A minibinder for a Devosiaceae SLT domain protein, mutation by mutation

The target is a transglycosylase SLT domain-containing protein from Devosiaceae, or possibly one domain of it: MTPAQRSVVWQNLFIALTRFESNYIPTVSFNETDFDPRLVERNGDPVISRGLLQISIGSANGYMCRIEDAQQLHDPETNLRCAVRIASRWVQRDGVITGGTAGAWRGMARYWSPFRRDDSRNSIMQSVRSSPGC

The starting design is a helical minibinder of 94 residues: GKKELAKEFLEYLKKMKEKFKKEPITAESILVSSLVTRIYLIKFAEKGDKEAEKLIEETLKFQLEAIEKGPESEEVRKKLFELYDKAIEYAKKI

Folding the sequences together gives this model.
Amino acid sequence: MTPAQRSVVWQNLFIALTRFESNYIPTVSFNETDFDPRLVERNGDPVISRGLLQISIGSANGYMCRIEDAQQLHDPETNLRCAVRIASRWVQRDGVITGGTAGAWRGMARYWSPFRRDDSRNSIMQSVRSSPGC
Amino acid sequence: GKKELAKEFLEYLKKMKEKFKKEPITAESILVSSLVTRIYLIKFAEKGDKEAEKLIEETLKFQLEAIEKGPESEEVRKKLFELYDKAIEYAKKI
Repeated sequence: MTPAQRSVVWQNLFIALTRFESNYIPTVSFNETDFDPRLVERNGDPVISRGLLQISIGSANGYMCRIEDAQQLHDPETNLRCAVRIASRWVQRDGVITGGTAGAWRGMARYWSPFRRDDSRNSIMQSVRSSPGC
Repeated sequence: GKKELAKEFLEYLKKMKEKFKKEPITAESILVSSLVTRIYLIKFAEKGDKEAEKLIEETLKFQLEAIEKGPESEEVRKKLFELYDKAIEYAKKI
């Protein structure tokens, strides 16, 4: 697969994932701490998943996304740039886009739950396999 | 609505055009900006807008060319700004 074909695969992958995470709405947020009170930021703040790819500030900065204000994650470019860095980290380490099972998720499934469910994962991967040059 | 979405898209495109004048064009910045642009265009294309569908195809073609030629080349830079100008004109008229 050429670098150009690989870039198309990445783009289709993120487009399909964004549909599942936010339905392309950059202003959505989800308070994870309301669902699981043990999930808190280091400073005690709630963990809030924000924006197109539902990224929280604490995890974003663990991937060197350099987010100064959590509201910046509602900016589409900021959110997607961070998502690319997160996905690249795990796909490079694990050698797969997605894989594993509970307790040992691999690739993008380490961060995004649509890859952890058969229906959503298959839908996303079908979109990728339908890409030109694949 | 559609008019508010078009205004958000226009503001994004203007912001990114100015950013690309000041900062290096990189493979990452092309990928991310192409993703954002495609996400806005998808919302119009889902409503049957054929011009939005054509612009999506043009952004993918540009991304392929930019990767093949290198994001730092003058040809890629010229095509990037031409694509942004075209998208800006589209966003203004809808």

The site spans two target helices and nearby loops. It has a hydrophobic middle, including Phe14, Ile15, Leu80 and Val84, with polar Gln11 alongside and charged Arg19, Asp75, Glu77, Arg81 and Arg85 around it. The binder lays its second helix across this surface, flanked by its first and third.

The structures and binding effects described here are model predictions, so experiments might tell a different story. Each variant mutates the working design, meaning the best binder so far.

The first variant is Leu31Phe, in the second helix, where the leucine rests against target Val84. It is predicted to bind better than the start. The phenylalanine keeps Val84, adds target Trp10, Gln11 and Phe14, and makes a backbone hydrogen bond to Gln11. The broad ring probably covers a partly aromatic patch that leucine cannot span. This becomes the working design.

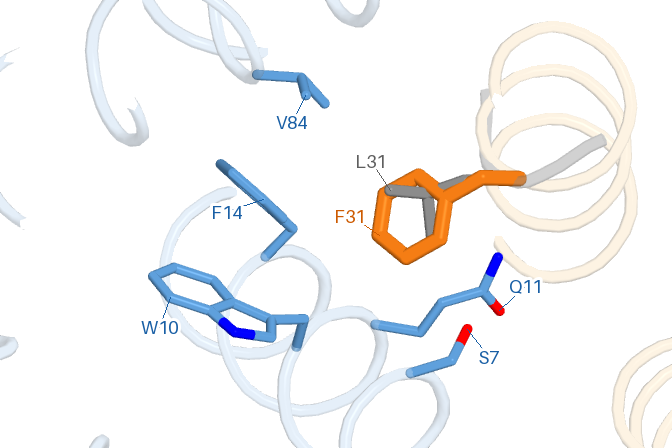
Leu31Phe, with the old side chain in gray, the new one in orange, and target Ser7, Trp10, Gln11, Phe14 and Val84 in blue. These views use one predicted model apiece and draw its polar contacts as dashes; the discussion ignores those that don't recur across predictions.

Leu60Phe makes the same exchange in the third helix, at a leucine touching target Val8. This variant scores below the working design. The ring still contacts only Val8, so it seems to add bulk without finding more surface to cover. Leu60 stays.

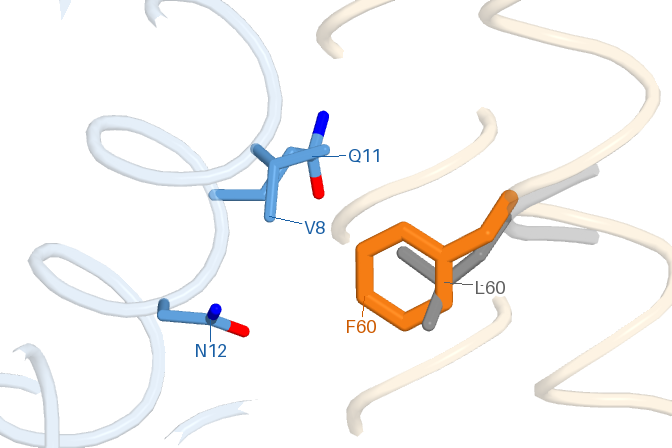
Leu60Phe beside target Val8, Gln11 and Asn12.

Ile94Gln changes the binder's last residue, which has no lasting contact with the target. The calculation favors it, and it is carried forward. The glutamine makes no lasting contact either. A polar residue may suit the end of the chain, but the interface does not explain the gain.

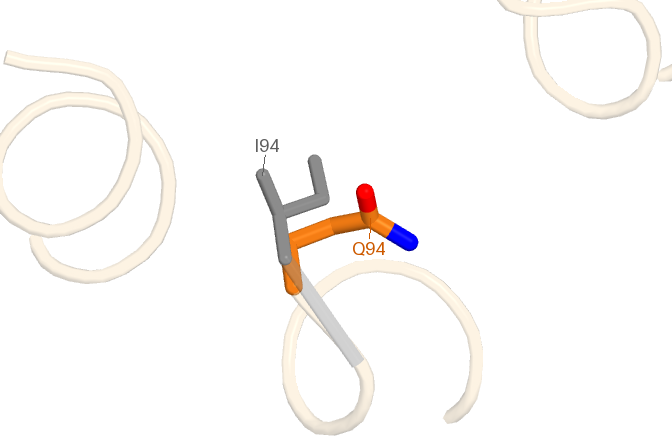
Ile94Gln, with no target residue near enough to draw.

Ser34Thr + Ile67Val alters a second-helix serine that grazes target Gln11 and a third-helix isoleucine lying against target Pro3 and Ala4. The pair is superior by the score, and both join the working design. Thr34 hydrogen bonds to Gln11, while Val67 keeps the isoleucine's partners. Binder Gln63 trades a hydrogen bond to Gln11 for one to target Ser7, and binder Leu64 and Glu68 pick up target Val8 and Ala4, respectively. The threonine's bond may help, or the smaller valine may let its helix settle closer; neither mutation is tested alone.

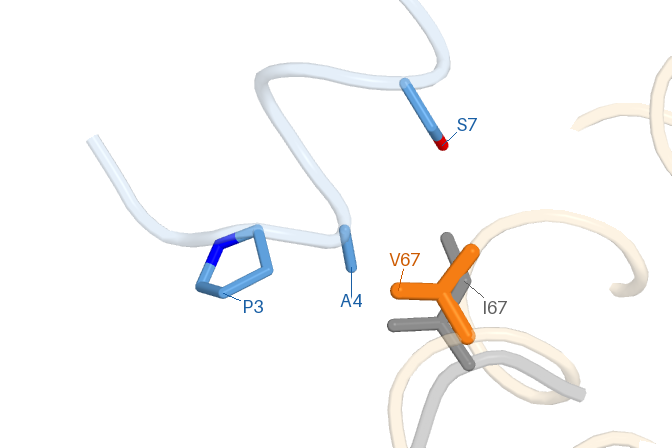
The Ile67Val half of the pair, with target Pro3, Ala4 and Ser7.

Ile39His + Ile56Met replaces a second-helix isoleucine touching target Thr18 and Tyr24, and a third-helix one with no regular target partner. The score is about the same, so neither is kept. His39 retains both contacts, hydrogen bonds to Thr18 and reaches target Ile15, Leu52 and Leu80. Among other shifts, binder Tyr12 loses its hydrogen bond to target Glu77, and binder Lys15 its salt bridge to target Asp75. Gains and losses may cancel.

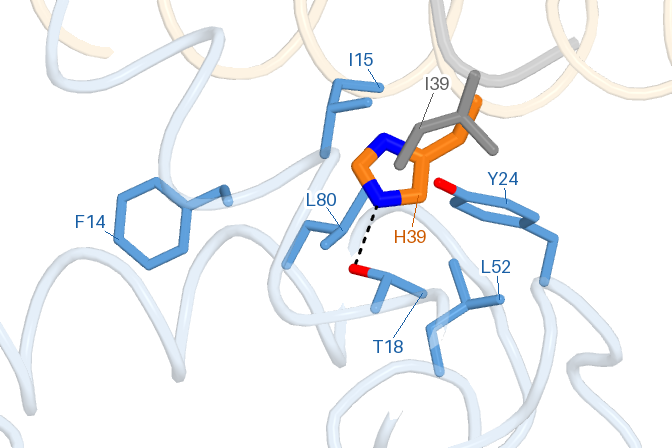
Ile39His among target Phe14, Ile15, Thr18, Tyr24, Leu52 and Leu80.

Phe31Tyr adds a hydroxyl to the ring that now sits against target Ser7, Trp10, Gln11, Phe14 and Val84. The result is a poorer predicted binder. Tyrosine gains a hydrogen bond to the Gln11 backbone but loses Trp10 and Phe14. Accommodating the hydroxyl likely draws the ring away from those aromatic neighbors.

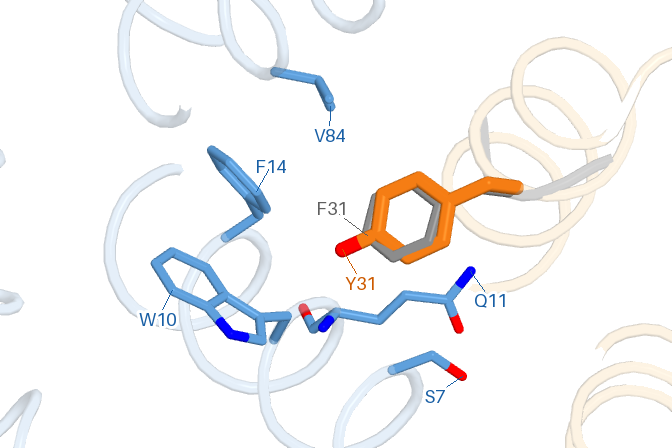
Phe31Tyr with target Ser7, Trp10, Gln11, Phe14 and Val84.

Leu60Asn + Ala91Phe changes the leucine on target Val8 along with a fourth-helix alanine outside the interface. This variant is predicted to bind far worse. Neither new residue holds a target contact, and the losses elsewhere include the salt bridge from binder Glu28 to target Arg85. Polar asparagine may be a poor partner for Val8, or the phenylalanine may disturb the binder's own packing, but the two effects cannot be separated here.

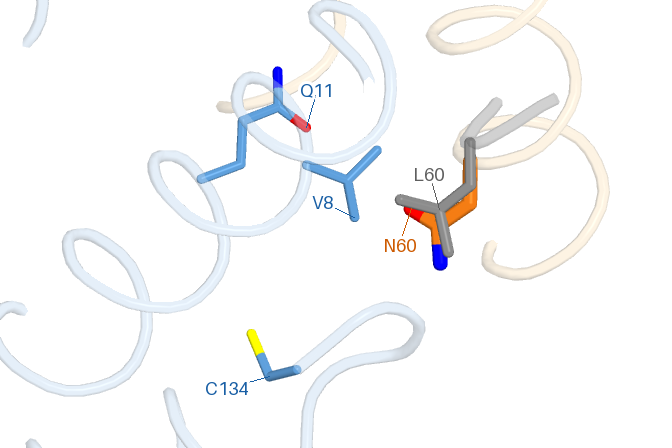
Leu60Asn near target Val8, Gln11 and Cys134.

Glu46Gln removes the charge from a second-helix residue that forms a salt bridge with target Arg19. Predicted binding is essentially unchanged, and Glu46 stays. The glutamine only brushes Arg19 and target Tyr24. The bridge apparently adds little, as is common at the edge of an interface, where water competes for charges.

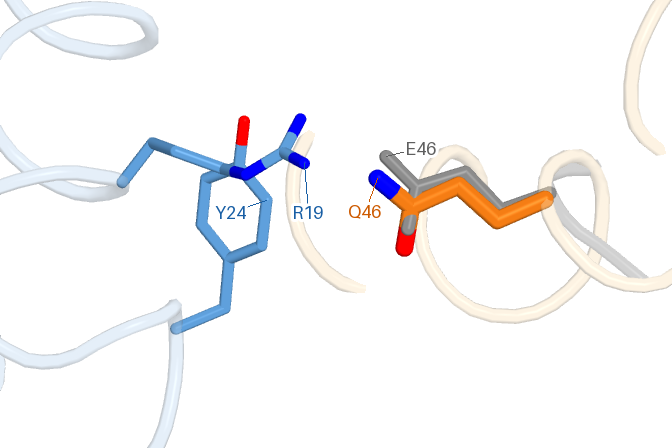
Glu46Gln beside target Arg19 and Tyr24.

One turn back along that helix, Lys43Phe replaces a lysine that lies against target Tyr24 and hydrogen bonds to its backbone. The calculation disfavors it. Phenylalanine cannot donate that bond and finds no lasting target contact of its own, which probably accounts for the drop. A nearby tyrosine is no guarantee of ring stacking.

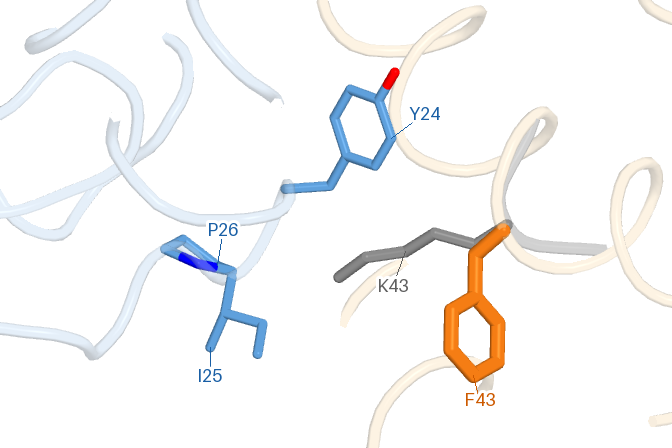
Lys43Phe with target Tyr24, Ile25 and Pro26.

Val32Asn changes a second-helix valine nestled among target Glu77, Leu80 and Arg81. It scores far below the working design. The asparagine only skims Glu77, Arg81 and target Val84, and Leu80 drops out of its contacts. Although glutamate and arginine end in charges, their carbon stems can join a leucine to form a nonpolar seat, which likely suits valine much better than an amide.

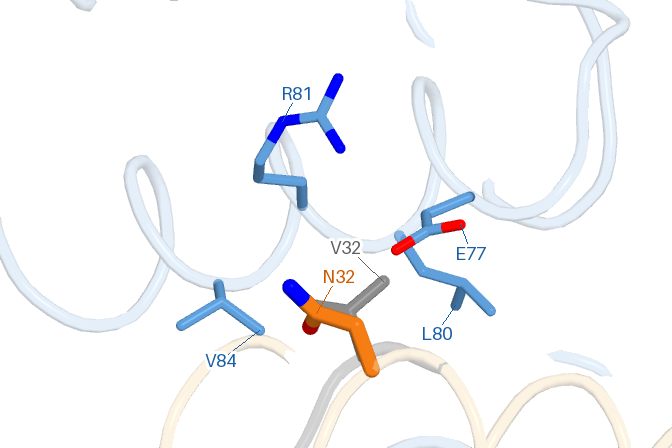
Val32Asn among target Glu77, Leu80, Arg81 and Val84.

In the first helix, Lys15Gln swaps out the lysine that pairs with target Asp75. The variant scores about level with the working design and is not adopted. Glutamine gives up the salt bridge without forming a replacement contact, suggesting that this peripheral charge pair is also dispensable on its own.

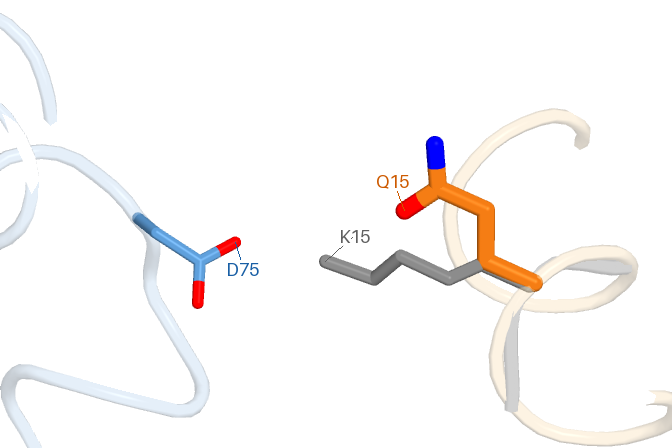
Lys15Gln beside target Asp75.

Val32Ala trims the valine between target Glu77, Leu80 and Arg81 to a methyl side chain. This is a far poorer predicted binder. Alanine reaches only Glu77, and among other changes binder Leu35 loses target Phe14. Taken with the asparagine result, this suggests that position 32 needs both nonpolar character and enough volume to fill its seat.

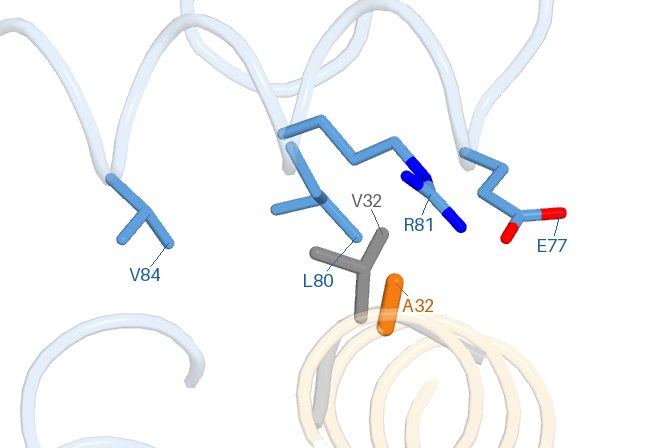
Val32Ala among target Glu77, Leu80, Arg81 and Val84.

Phe31Met + Ser33Asn exchanges the ring on the target's Trp10 and Phe14 patch, together with a nearby serine in glancing contact with target Glu77. The pair is inferior by the score. Methionine keeps target Trp10 and Gln11 but loses Ser7, Phe14 and Val84, while Asn33 engages Glu77 as faintly as serine does. Losing the ring is a plausible cause, though the asparagine may contribute.

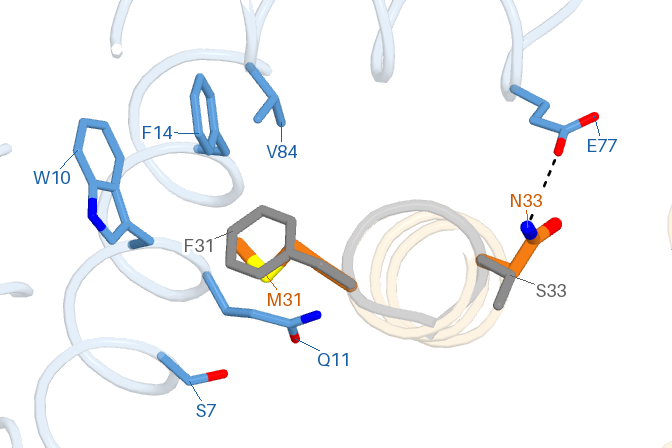
Phe31Met + Ser33Asn with target Ser7, Trp10, Gln11, Phe14, Glu77 and Val84.

Ile42Met alters a second-helix residue that touches both Ile15 and Tyr24 on the target. It is predicted to bind worse. Methionine holds only Ile15, so the branched, less flexible isoleucine seems better shaped to meet both at once.

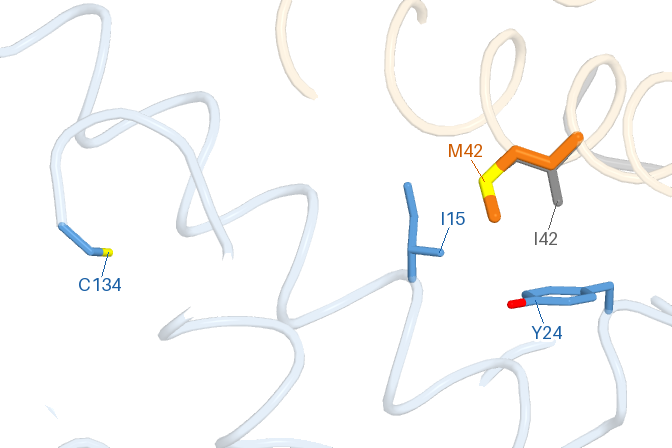
Ile42Met near target Ile15, Tyr24 and Cys134.

Lys43Arg puts another positive side chain in place of the lysine on target Tyr24. The calculation finds little to choose between them, and lysine stays. Arginine preserves both the packing and the hydrogen bond to the Tyr24 backbone. Set against the phenylalanine result, this points to a preference for a long hydrogen bond donor.

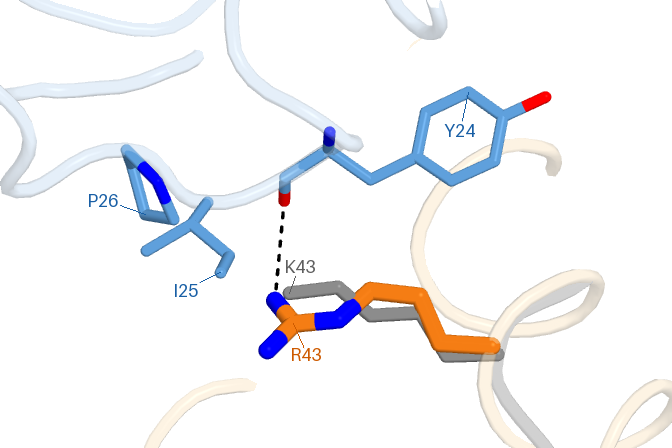
Lys43Arg with target Tyr24, Ile25 and Pro26.

Ser33Phe places a large ring where the serine just reaches target Glu77. The variant scores below the working design. The ring finds no consistent target partner, binder Tyr12 loses its hydrogen bond to Glu77, and binder Val32 loses target Leu80. The extra bulk may unsettle neighboring contacts while offering nothing in return.

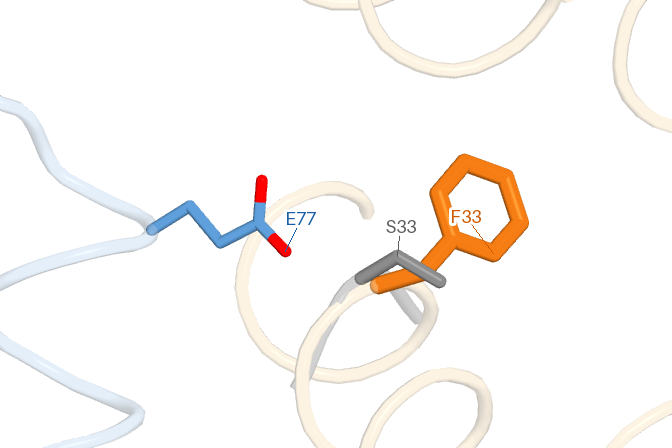
Ser33Phe beside target Glu77.

Phe31Trp enlarges the ring that contacts target Ser7, Trp10, Gln11, Phe14 and Val84. It is a comparable predicted binder, so Phe31 remains. Tryptophan keeps all those partners and adds a hydrogen bond to the Ser7 backbone, but binder Val32 loses target Leu80 and binder Leu35 loses Phe14. The larger ring appears to cover the patch at some cost to its neighbors.

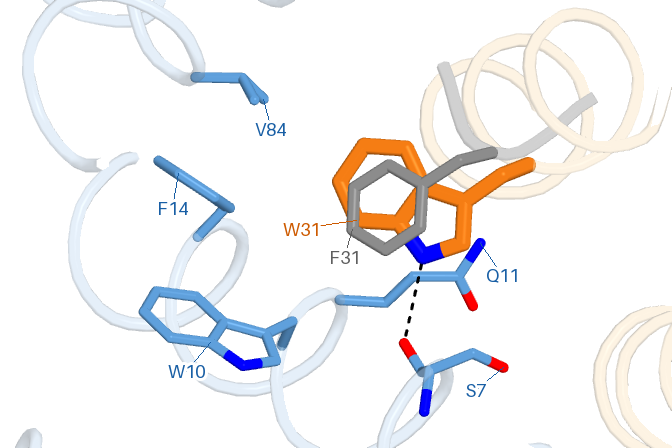
Phe31Trp with target Ser7, Trp10, Gln11, Phe14 and Val84.

Ile39Tyr replaces the isoleucine lying against target Thr18 and Tyr24. It is disfavored by the calculation. Tyrosine keeps Tyr24 and reaches target Leu52 and Pro76, but gives up Thr18. The binder's first helix also loses its salt bridge to target Asp75 and its hydrogen bond to target Glu77, as in the histidine variant. A ring here may shift how the binder sits, and tyrosine lacks the histidine's bond to Thr18 to compensate.

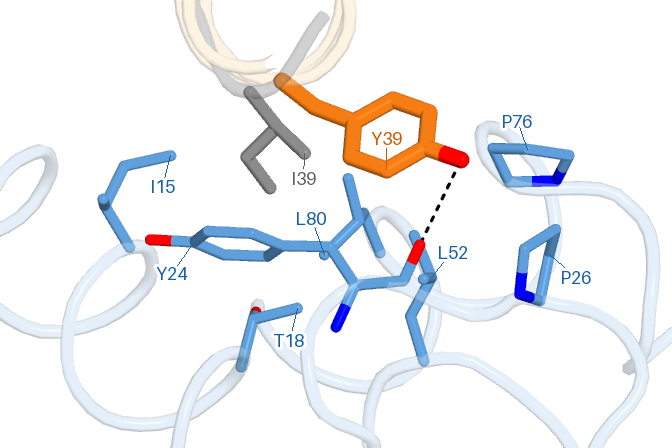
Ile39Tyr among target residues including Thr18, Tyr24, Leu52 and Pro76.

The best design overall carries Leu31Phe + Ser34Thr + Ile67Val + Ile94Gln. It is predicted to bind far better than the start, and its interface is modelled with confidence.

Its sequence is: GKKELAKEFLEYLKKMKEKFKKEPITAESIFVSTLVTRIYLIKFAEKGDKEAEKLIEETLKFQLEAVEKGPESEEVRKKLFELYDKAIEYAKKQ

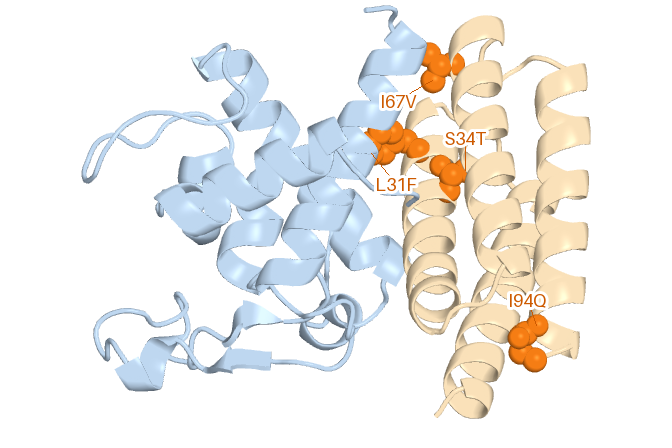
The final complex, with the target in pale blue, the binder in pale orange, and the side chains that differ from the start as orange spheres.

Against this target, the predictions favor a binder whose second helix fits the hydrophobic middle of the site closely. Binder position 31 does best with an aromatic ring that reaches target Trp10, Phe14 and Val84, either phenylalanine or tryptophan. Position 32 favors valine's nonpolar bulk against target Glu77, Leu80 and Arg81. Isoleucine suits positions 39 and 42 near target Tyr24, and position 43 favors lysine or arginine, which can hydrogen bond to that tyrosine's backbone. Binder Leu35 and Arg38 also sit centrally in the modelled interface, though no variant tests them.

Around that core, the predictions favor leucine at binder position 60, against target Val8, and Thr34 and Val67 taken together. Binder Gln94 is favored for reasons the contacts do not reveal, while the salt bridge from either binder Lys15 or Glu46 can go at little predicted cost. The changes to avoid are a smaller or polar residue at 32, tyrosine at 31 or 39, methionine at 42, and phenylalanine at 33, 43 or 60, where the ring finds no new target surface to cover.